# Interface mutations in a nanobody designed against FliT

## The starting design

The starting design was a 116-residue nanobody modelled against a largely helical surface of the flagellar protein FliT from unclassified Zetaproteobacteria. All structures and binding outcomes described here were computed, and none came from measurement.

Target sequence: MNNLSFEQQLKRCQDALDTFNQCIRKRNWARLEVNGNAINREMKQLQLLFAKAPDLDVEMQNRMRYLEIKFRRVQRQLAAQMGAVQEDLVMLERGIRRADTIRATLHG

Starting nanobody: EVQLVESGGGLVQAGGSLGLSCSASGLTLEQIENGWYRQAPGKQREFVARILGEMFPAYADTVKGRFTISRDNAKNTVYLQMNSLKPEDTAVYYCSSQLSPDDEYWGQGTLVTVSS

Here is the predicted structure of the unmutated complex.
Amino acid sequence: MNNLSFEQQLKRCQDALDTFNQCIRKRNWARLEVNGNAINREMKQLQLLFAKAPDLDVEMQNRMRYLEIKFRRVQRQLAAQMGAVQEDLVMLERGIRRADTIRATLHG
Amino acid sequence: EVQLVESGGGLVQAGGSLGLSCSASGLTLEQIENGWYRQAPGKQREFVARILGEMFPAYADTVKGRFTISRDNAKNTVYLQMNSLKPEDTAVYYCSSQLSPDDEYWGQGTLVTVSS
């Protein structure tokens, strides 16, 4: 089993989570979804590598558990942010039909 | 006292399905790696499946695509769903939990017999 590839993928996951947290701290909402998608891709690759790597010491197991905790936090933050955008669209659509304006802001 | 109790074993025809359960007492499965191993008569115990957290399952090549490991933290229970069973899957199946390299726990086993 290639331990170097597993360690590298774990680092990629950690870096992706750090980048997402920076987006939150900087209130860079425009890049939030892209960075969230990147985390999902890196986590899927780590899952595939874990499926091939049967022997992890306790330190590595702990790093994996901490990563999962951080990942779940990111998913909750992304869901909350997407929910807030949806609520804004509903409020604007009822009043003045500003749905296109909100979409342009998020994508633009 | 830590106890792991397997259940769900039995006799099943080839091509059939069977679900195994492993209930834990005296420890919380959520924070540890859990696994399933099996031992056929006259053979060494072999790895079947393991799971770390809820997101990281792993399987032996001989069972990939047919078996699924999962965990229900609320019930403190680990499951092994076995589909497309073959006679060579006949074995005593053991649940394991590992807190550390020196703290590994095993159940008493449950027999699965797959007839042709």
């Amino acid at each position: 089993m290639n331990n170097l590839s597993f360690e590298q993928q774990l680092k990629r996951c950690q870096d992706a989570l750090d980048t997402f947290n920076q987006c939150i701290r900087k209130r860079n909402w425009a890049r939030l979804e892209v960075n969230g998608n990147a985390i999902n891709r890196e986590m899927k690759q780590l899952q595939l590598l874990f499926a091939k790597a049967p022997d992890l010491d306790v330190e590595m197991q702990n790093r994996m558990r901490y990563l999962e905790i951080k990942f779940r936090r990111v998913q909750r933050q992304l869901a909350a942010q997407m929910g807030a955008v949806q609520e804004d669209l509903v409020m604007l659509e009822r009043g003045i039909r500003r749905a296109d304006t909100i979409r342009a802001t998020l994508h633009g | 006292e830590v106890q792991l109790v397997e259940s769900g074993g039995g006799l099943v025809q080839a091509g059939g399905s069977l679900g195994l359960s492993c209930s834990a007492s005296g420890l919380t499965l959520e924070q540890i790696e859990n696994g399933w191993y099996r031992q056929a008569p006259g053979k060494q115990r072999e790895f079947v499946a393991r799971i770390l957290g809820e997101m990281f399952p792993a399987y032996a090549d001989t069972v990939k695509g047919r078996f699924t490991i999962s965990r229900d933290n609320a019930k403190n229970t680990v499951y092994l769903q076995m589909n497309s069973l073959k006679p060579e899957d006949t074995a005593v199946y053991y649940c394991s939990s590992q807190l550390s390299p020196d703290d590994e726990y095993w159940g008493q086993g449950t027999l699965v017999t797959v007839s042709s």

Residues are numbered sequentially along each chain, without an antibody scheme, and belong to the binder unless marked as the target's.

CDR2 supplied most of the interface. R50, L52, F56 and A58 gathered around target F50, while M55 lay against target M43, E68 and F71. In CDR1, Q31 and E33 hydrogen-bonded to target R65 and Q61, respectively. In CDR3, P101 rested on target V58.

## L52D, F56I, P57M and P101I

L52 and F56 had shared target F50 and M64, P57 had grazed target F50 and A51, and P101 had met target V58. The predicted call was greatly reduced binding, with no reliable pose. Placing a charge against hydrophobic side chains while removing an aromatic ring probably contributed.

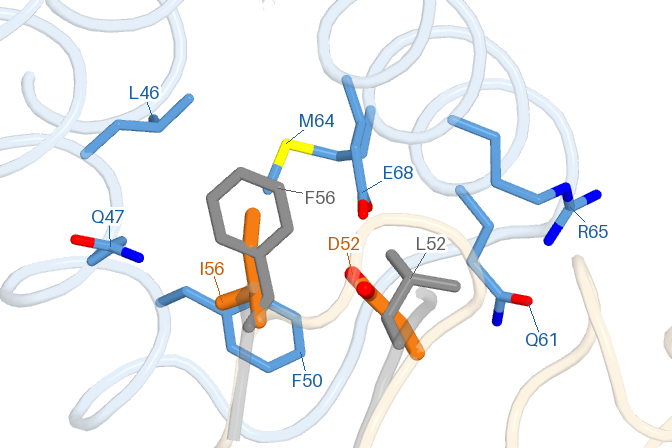
L52D and F56I overlaid on the parent's pose near target F50 and M64, with old side chains gray, new ones orange and target residues blue. These views use one predicted model apiece and draw its polar contacts as dashes; a bond that most other predictions lack is treated as absent in the text.

## Q31K, P57I, Q98L and S100N

Q31 had formed a backbone hydrogen bond to target R65. P57 and S100 had only brushed the target, and Q98 had lacked a steady contact. Predicted binding improved, and this candidate became the parent, the basis for further mutation. K31 kept the bond, I57 and N100 stayed peripheral, and L98 settled against target V58. That hydrophobic contact may have helped, although it was not tested separately.

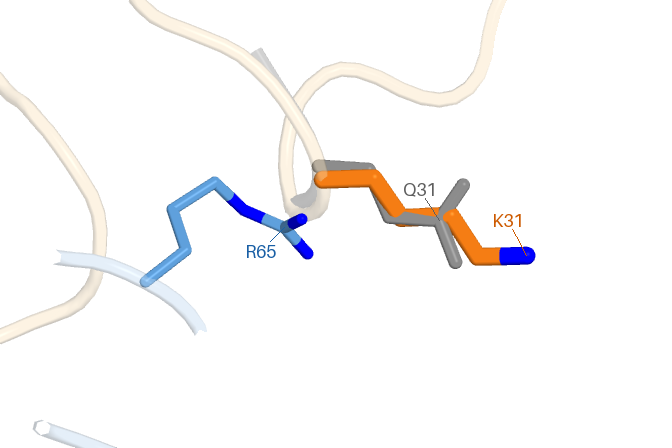
Q31K beside target R65.

## L52Q, M55N, F56S and L98V

L52, M55 and F56 had covered a patch including target M43, F50, M64 and F71, while L98 had touched target V58. The bottom line was much poorer predicted binding, and the parent was kept. No dependable pose emerged, plausibly because three polar replacements suited this hydrophobic patch badly.

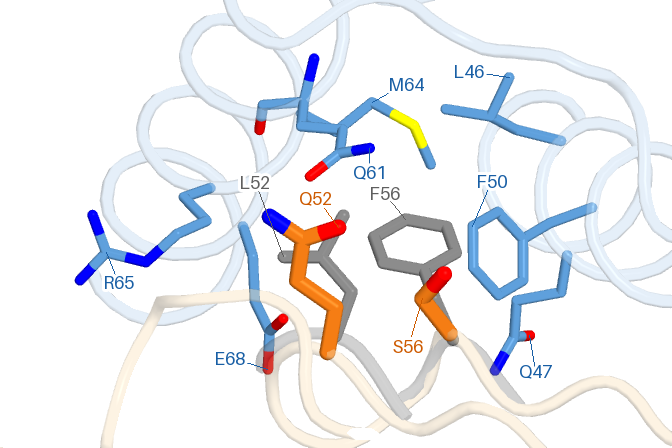
L52Q and F56S overlaid on the parent's pose near target L46, F50 and M64.

## K31Y, L52S, G53I and L98M

K31 and L52 had both contacted target R65, G53 had skimmed target E68, and L98 had met target V58. The candidate was classified as strongly affinity-reducing in the prediction and could not be placed reliably. Serine may have left target F50 and M64 poorly covered, and isoleucine may have strained the loop at the former glycine.

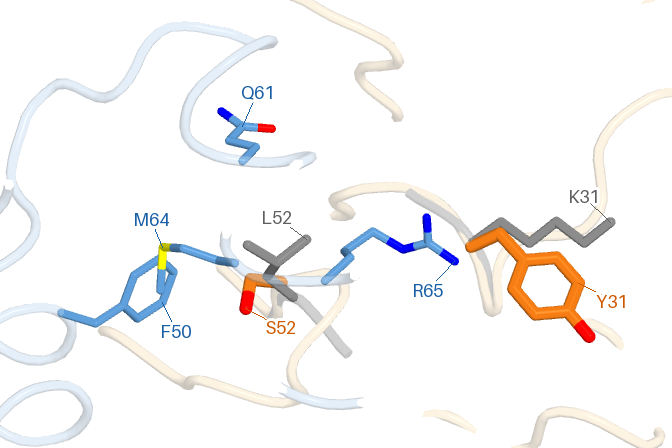
L52S and K31Y overlaid on the parent's pose near target F50 and R65.

## T28I, I32Y, E33T and E54G

T28 had made no steady contact, I32 had grazed target R65, and E33 had hydrogen-bonded to target Q61. E54 had leaned on target R72 and made a backbone hydrogen bond to target E68. There was reason to expect stronger binding, and the candidate became the parent.

T33 hydrogen-bonded to both target Q61 and R65, G54 kept the backbone bond, and I28 and Y32 added no contacts. F47 and R50 lost their packing against target A53. The extra hydrogen bond may have helped, as may removing a negative charge that had started out close to target E68.

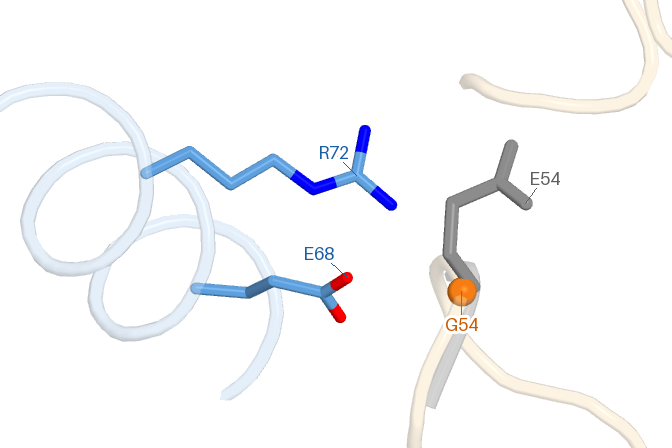
E54G beside target E68 and R72.

## F56L

F56 had nestled among target L46, Q47, F50 and M64. The prediction for F56L was sharply reduced binding, without a trustworthy pose. Because leucine is also hydrophobic, this single mutation suggested that the site depended on the size and flat shape of the ring.

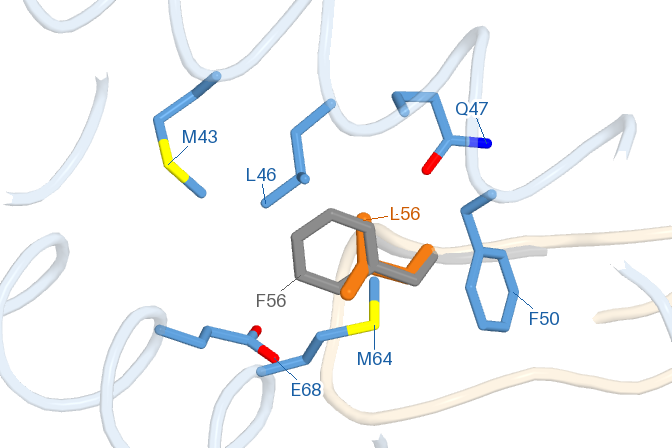
F56L among target L46, Q47, F50 and M64.

## L52I, G54A, F56L and Y59Q

L52 and F56 had flanked target F50, G54 had bonded to target E68, and Y59 had brushed target A51 and A53. Modelled binding deteriorated greatly. I52 lost target M64 and L56 lost target L46, although contacts appeared with target N62, R65, E68 and R72. These additions apparently could not replace the hydrophobic fit.

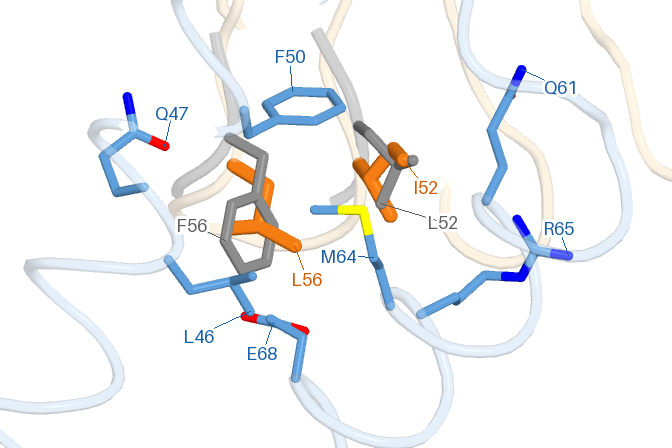
F56L and L52I near target L46, F50 and M64.

## L52Y, G53A, G54F and L98T

L52 had contacted target F50, Q61 and M64, both glycines had adjoined target E68, and L98 had lightly touched target Q61 and R65. The net result was far poorer computed binding, with no credible pose. Three enlarged side chains in a row may have crowded CDR2.

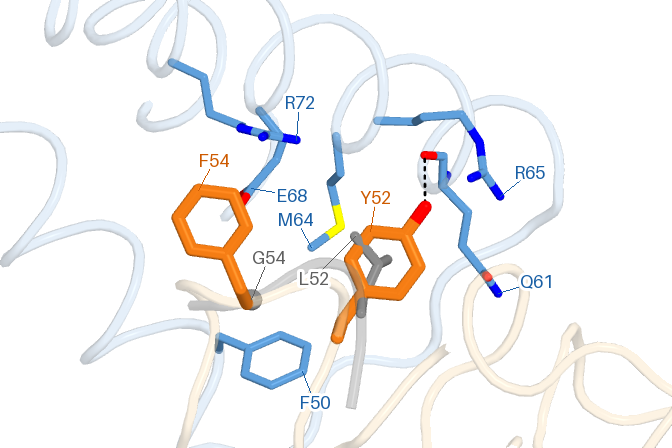
L52Y and G54F near target F50, E68 and R72.

## Y32L, L52S, M55H and I57H

Y32 and I57 had been marginal, whereas L52 had covered target F50 and M64, and M55 had reached target M43 and F71. The prediction classed this candidate as severely affinity-reducing, and its placement was uncertain. Exchanging two hydrophobic contacts for more polar residues was a likely cause.

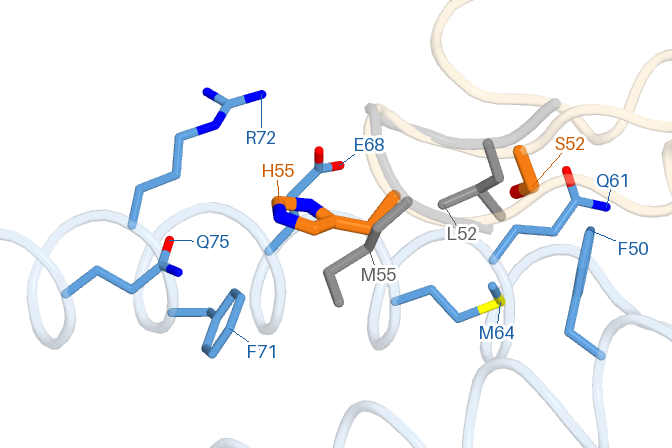
M55H and L52S near target F50, M64 and F71.

## E104R

E104, in CDR3, had made no steady contact with the target. E104R was expected to strengthen binding and was carried forward. R104 formed a salt bridge with target D55, so the charge reversal probably helped by complementing this acidic loop. Elsewhere, K31 gained packing against target R65, T33 a backbone hydrogen bond to target Q61, and R50 a hydrogen bond to the backbone of target F50.

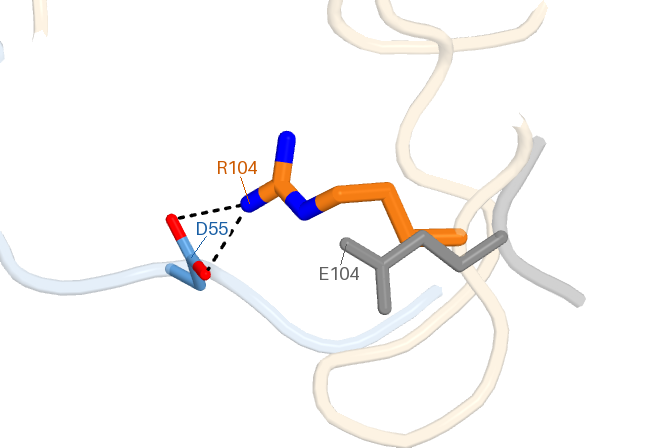
E104R beside target D55, with the earlier binder overlaid on the new pose.

## L98R

In the new parent, L98 had rested on target D55 and made a backbone hydrogen bond to target Q61. The predicted call for L98R was reduced binding. R98 kept that bond and formed a salt bridge with target D55, but N100 lost its packing against target V58. With R104 already serving that aspartate, a second arginine may have added too little to offset the loss.

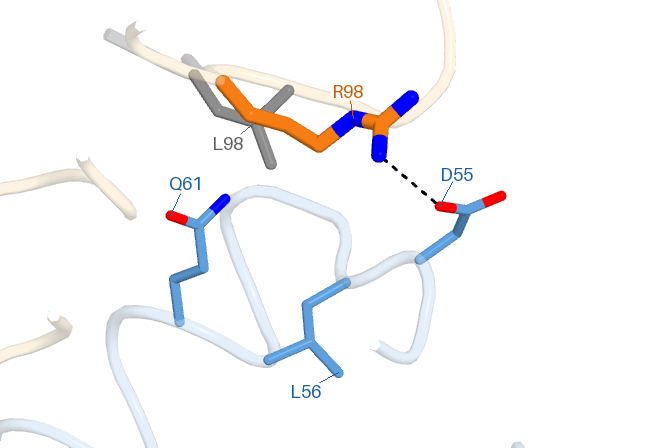
L98R near target D55, L56 and Q61.

## L99M

L99 had made a backbone hydrogen bond to target Q61. Predicted binding after L99M remained comparable, and the parent was retained. M99 kept the bond and added a main-chain hydrogen bond with target V58. The position seemed to act through its backbone, which either residue could supply.

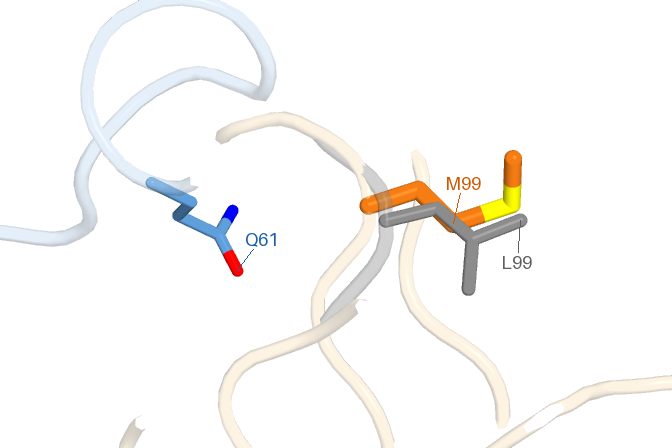
L99M beside target Q61.

## K31Y, F56M, L98R and N100S

K31 had lain against target R65, F56 against the patch around target F50, L98 against target D55, and N100 against target V58. Overall, predicted binding was much poorer. Y31 and M56 kept the same partners, but S100 lost the hydrogen bond and packing with target V58. R98 paired with target D55 while R104 lost that salt bridge, suggesting competition between the arginines. Methionine may also have filled the ring's site less well.

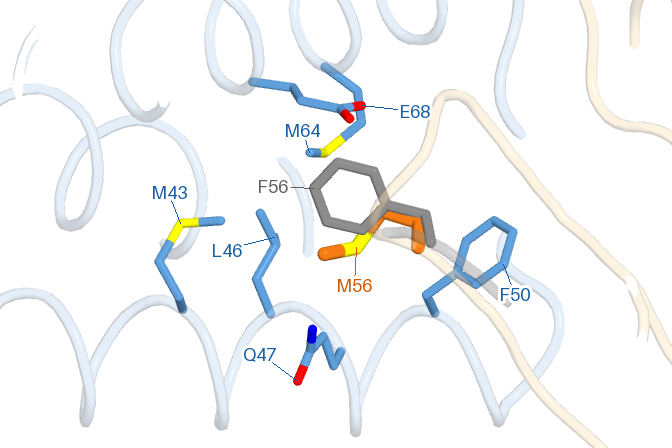
F56M among target L46, Q47, F50 and M64.

## G53I, G54L, F56A and A58M

Both glycines had bordered target E68, while F56 and A58 had pressed against target F50. The computed classification was strongly affinity-reducing, and no reliable pose was found. Alanine probably left the ring's site empty, and the three bulkier residues may have distorted the loop.

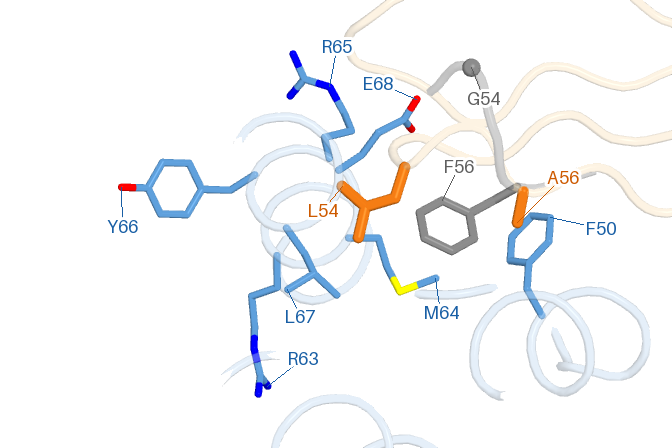
F56A and G54L overlaid on the parent's pose near target F50, M64 and E68.

## G53A, F56V, A58V and L98V

G53 had skimmed target E68, F56 and A58 had shared target F50, and L98 had contacted target D55 and Q61. There was reason to expect far weaker binding, with the pose unresolved. Given the result for F56L alone, losing the ring could have been sufficient.

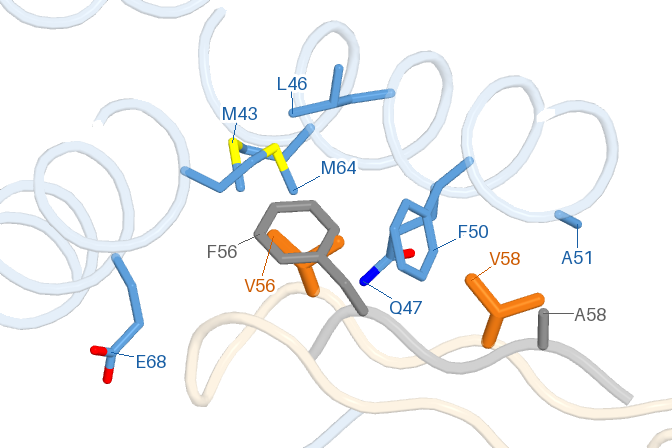
F56V and A58V near target F50, A51 and M64.

## E30D, T33N, L52F and P101R

E30 and T33 had hydrogen-bonded to target R65 and Q61, respectively. L52 had touched target F50, Q61, M64 and R65, and P101 had lain along target D55, L56 and D57. The prediction was greatly reduced binding.

F52 kept the same partners and N33 reached target F50, but the side-chain bond to target Q61 disappeared. D30 and K31 lost their contacts with target R65, and R101 traded some packing for a backbone bond with target L56. A loosened CDR1 may have contributed, although no single mutation could be blamed.

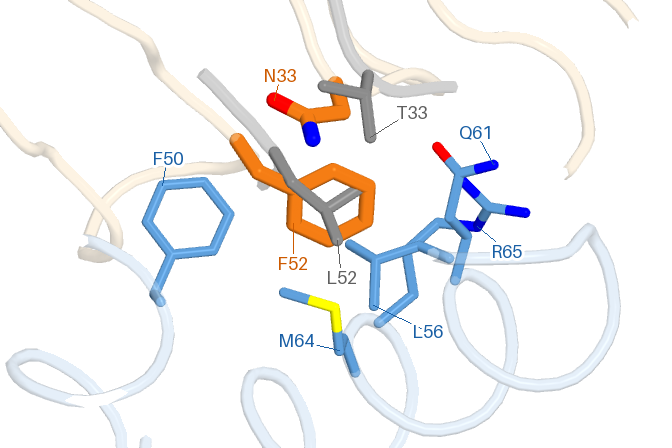
L52F and T33N near target F50, Q61 and R65.

## The final design

The best design was the E104R candidate, which also carried T28I, Q31K, I32Y, E33T, E54G, P57I, Q98L and S100N. It was predicted to bind far better than the starting design, and its interface was modelled with confidence.

Final nanobody: EVQLVESGGGLVQAGGSLGLSCSASGLILEKYTNGWYRQAPGKQREFVARILGGMFIAYADTVKGRFTISRDNAKNTVYLQMNSLKPEDTAVYYCSSLLNPDDRYWGQGTLVTVSS

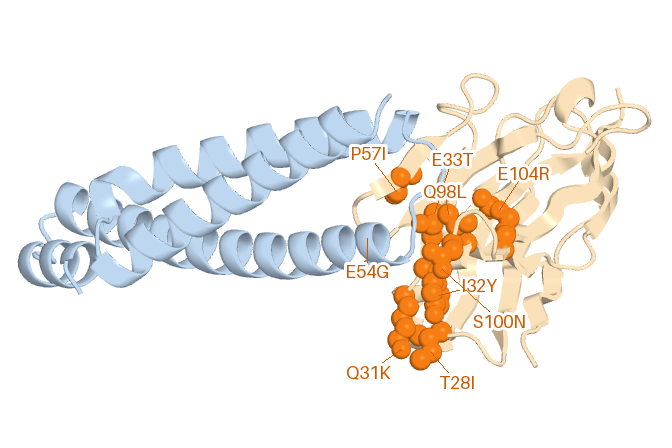
The final complex, with the target pale blue, the binder pale orange and side chains that differ from the start as orange spheres.

## What the target asked of a binder

The predictions favored a closely fitted hydrophobic CDR2: F56 among target L46, F50 and M64, L52 and the small A58 beside target F50, and M55 reaching target M43 and F71. Evidence was clearest for F56, where even leucine alone was very costly. Every candidate that replaced L52 or M55, or enlarged G53, G54 or A58, also fared far worse, but always alongside other mutations.

Around this core, the predictions favored hydrogen bonds from T33 to target Q61 and from R50 to the target backbone, with E30 and K31 at target R65. In CDR3, they favored L98, N100 and P101 along target D55 to V58, and one arginine, at position 104, paired with target D55. Position 99 accepted leucine or methionine. They disfavored a second arginine at position 98, polar substitutions in the hydrophobic core, added bulk at the CDR2 glycines, and loss of the ring at position 56.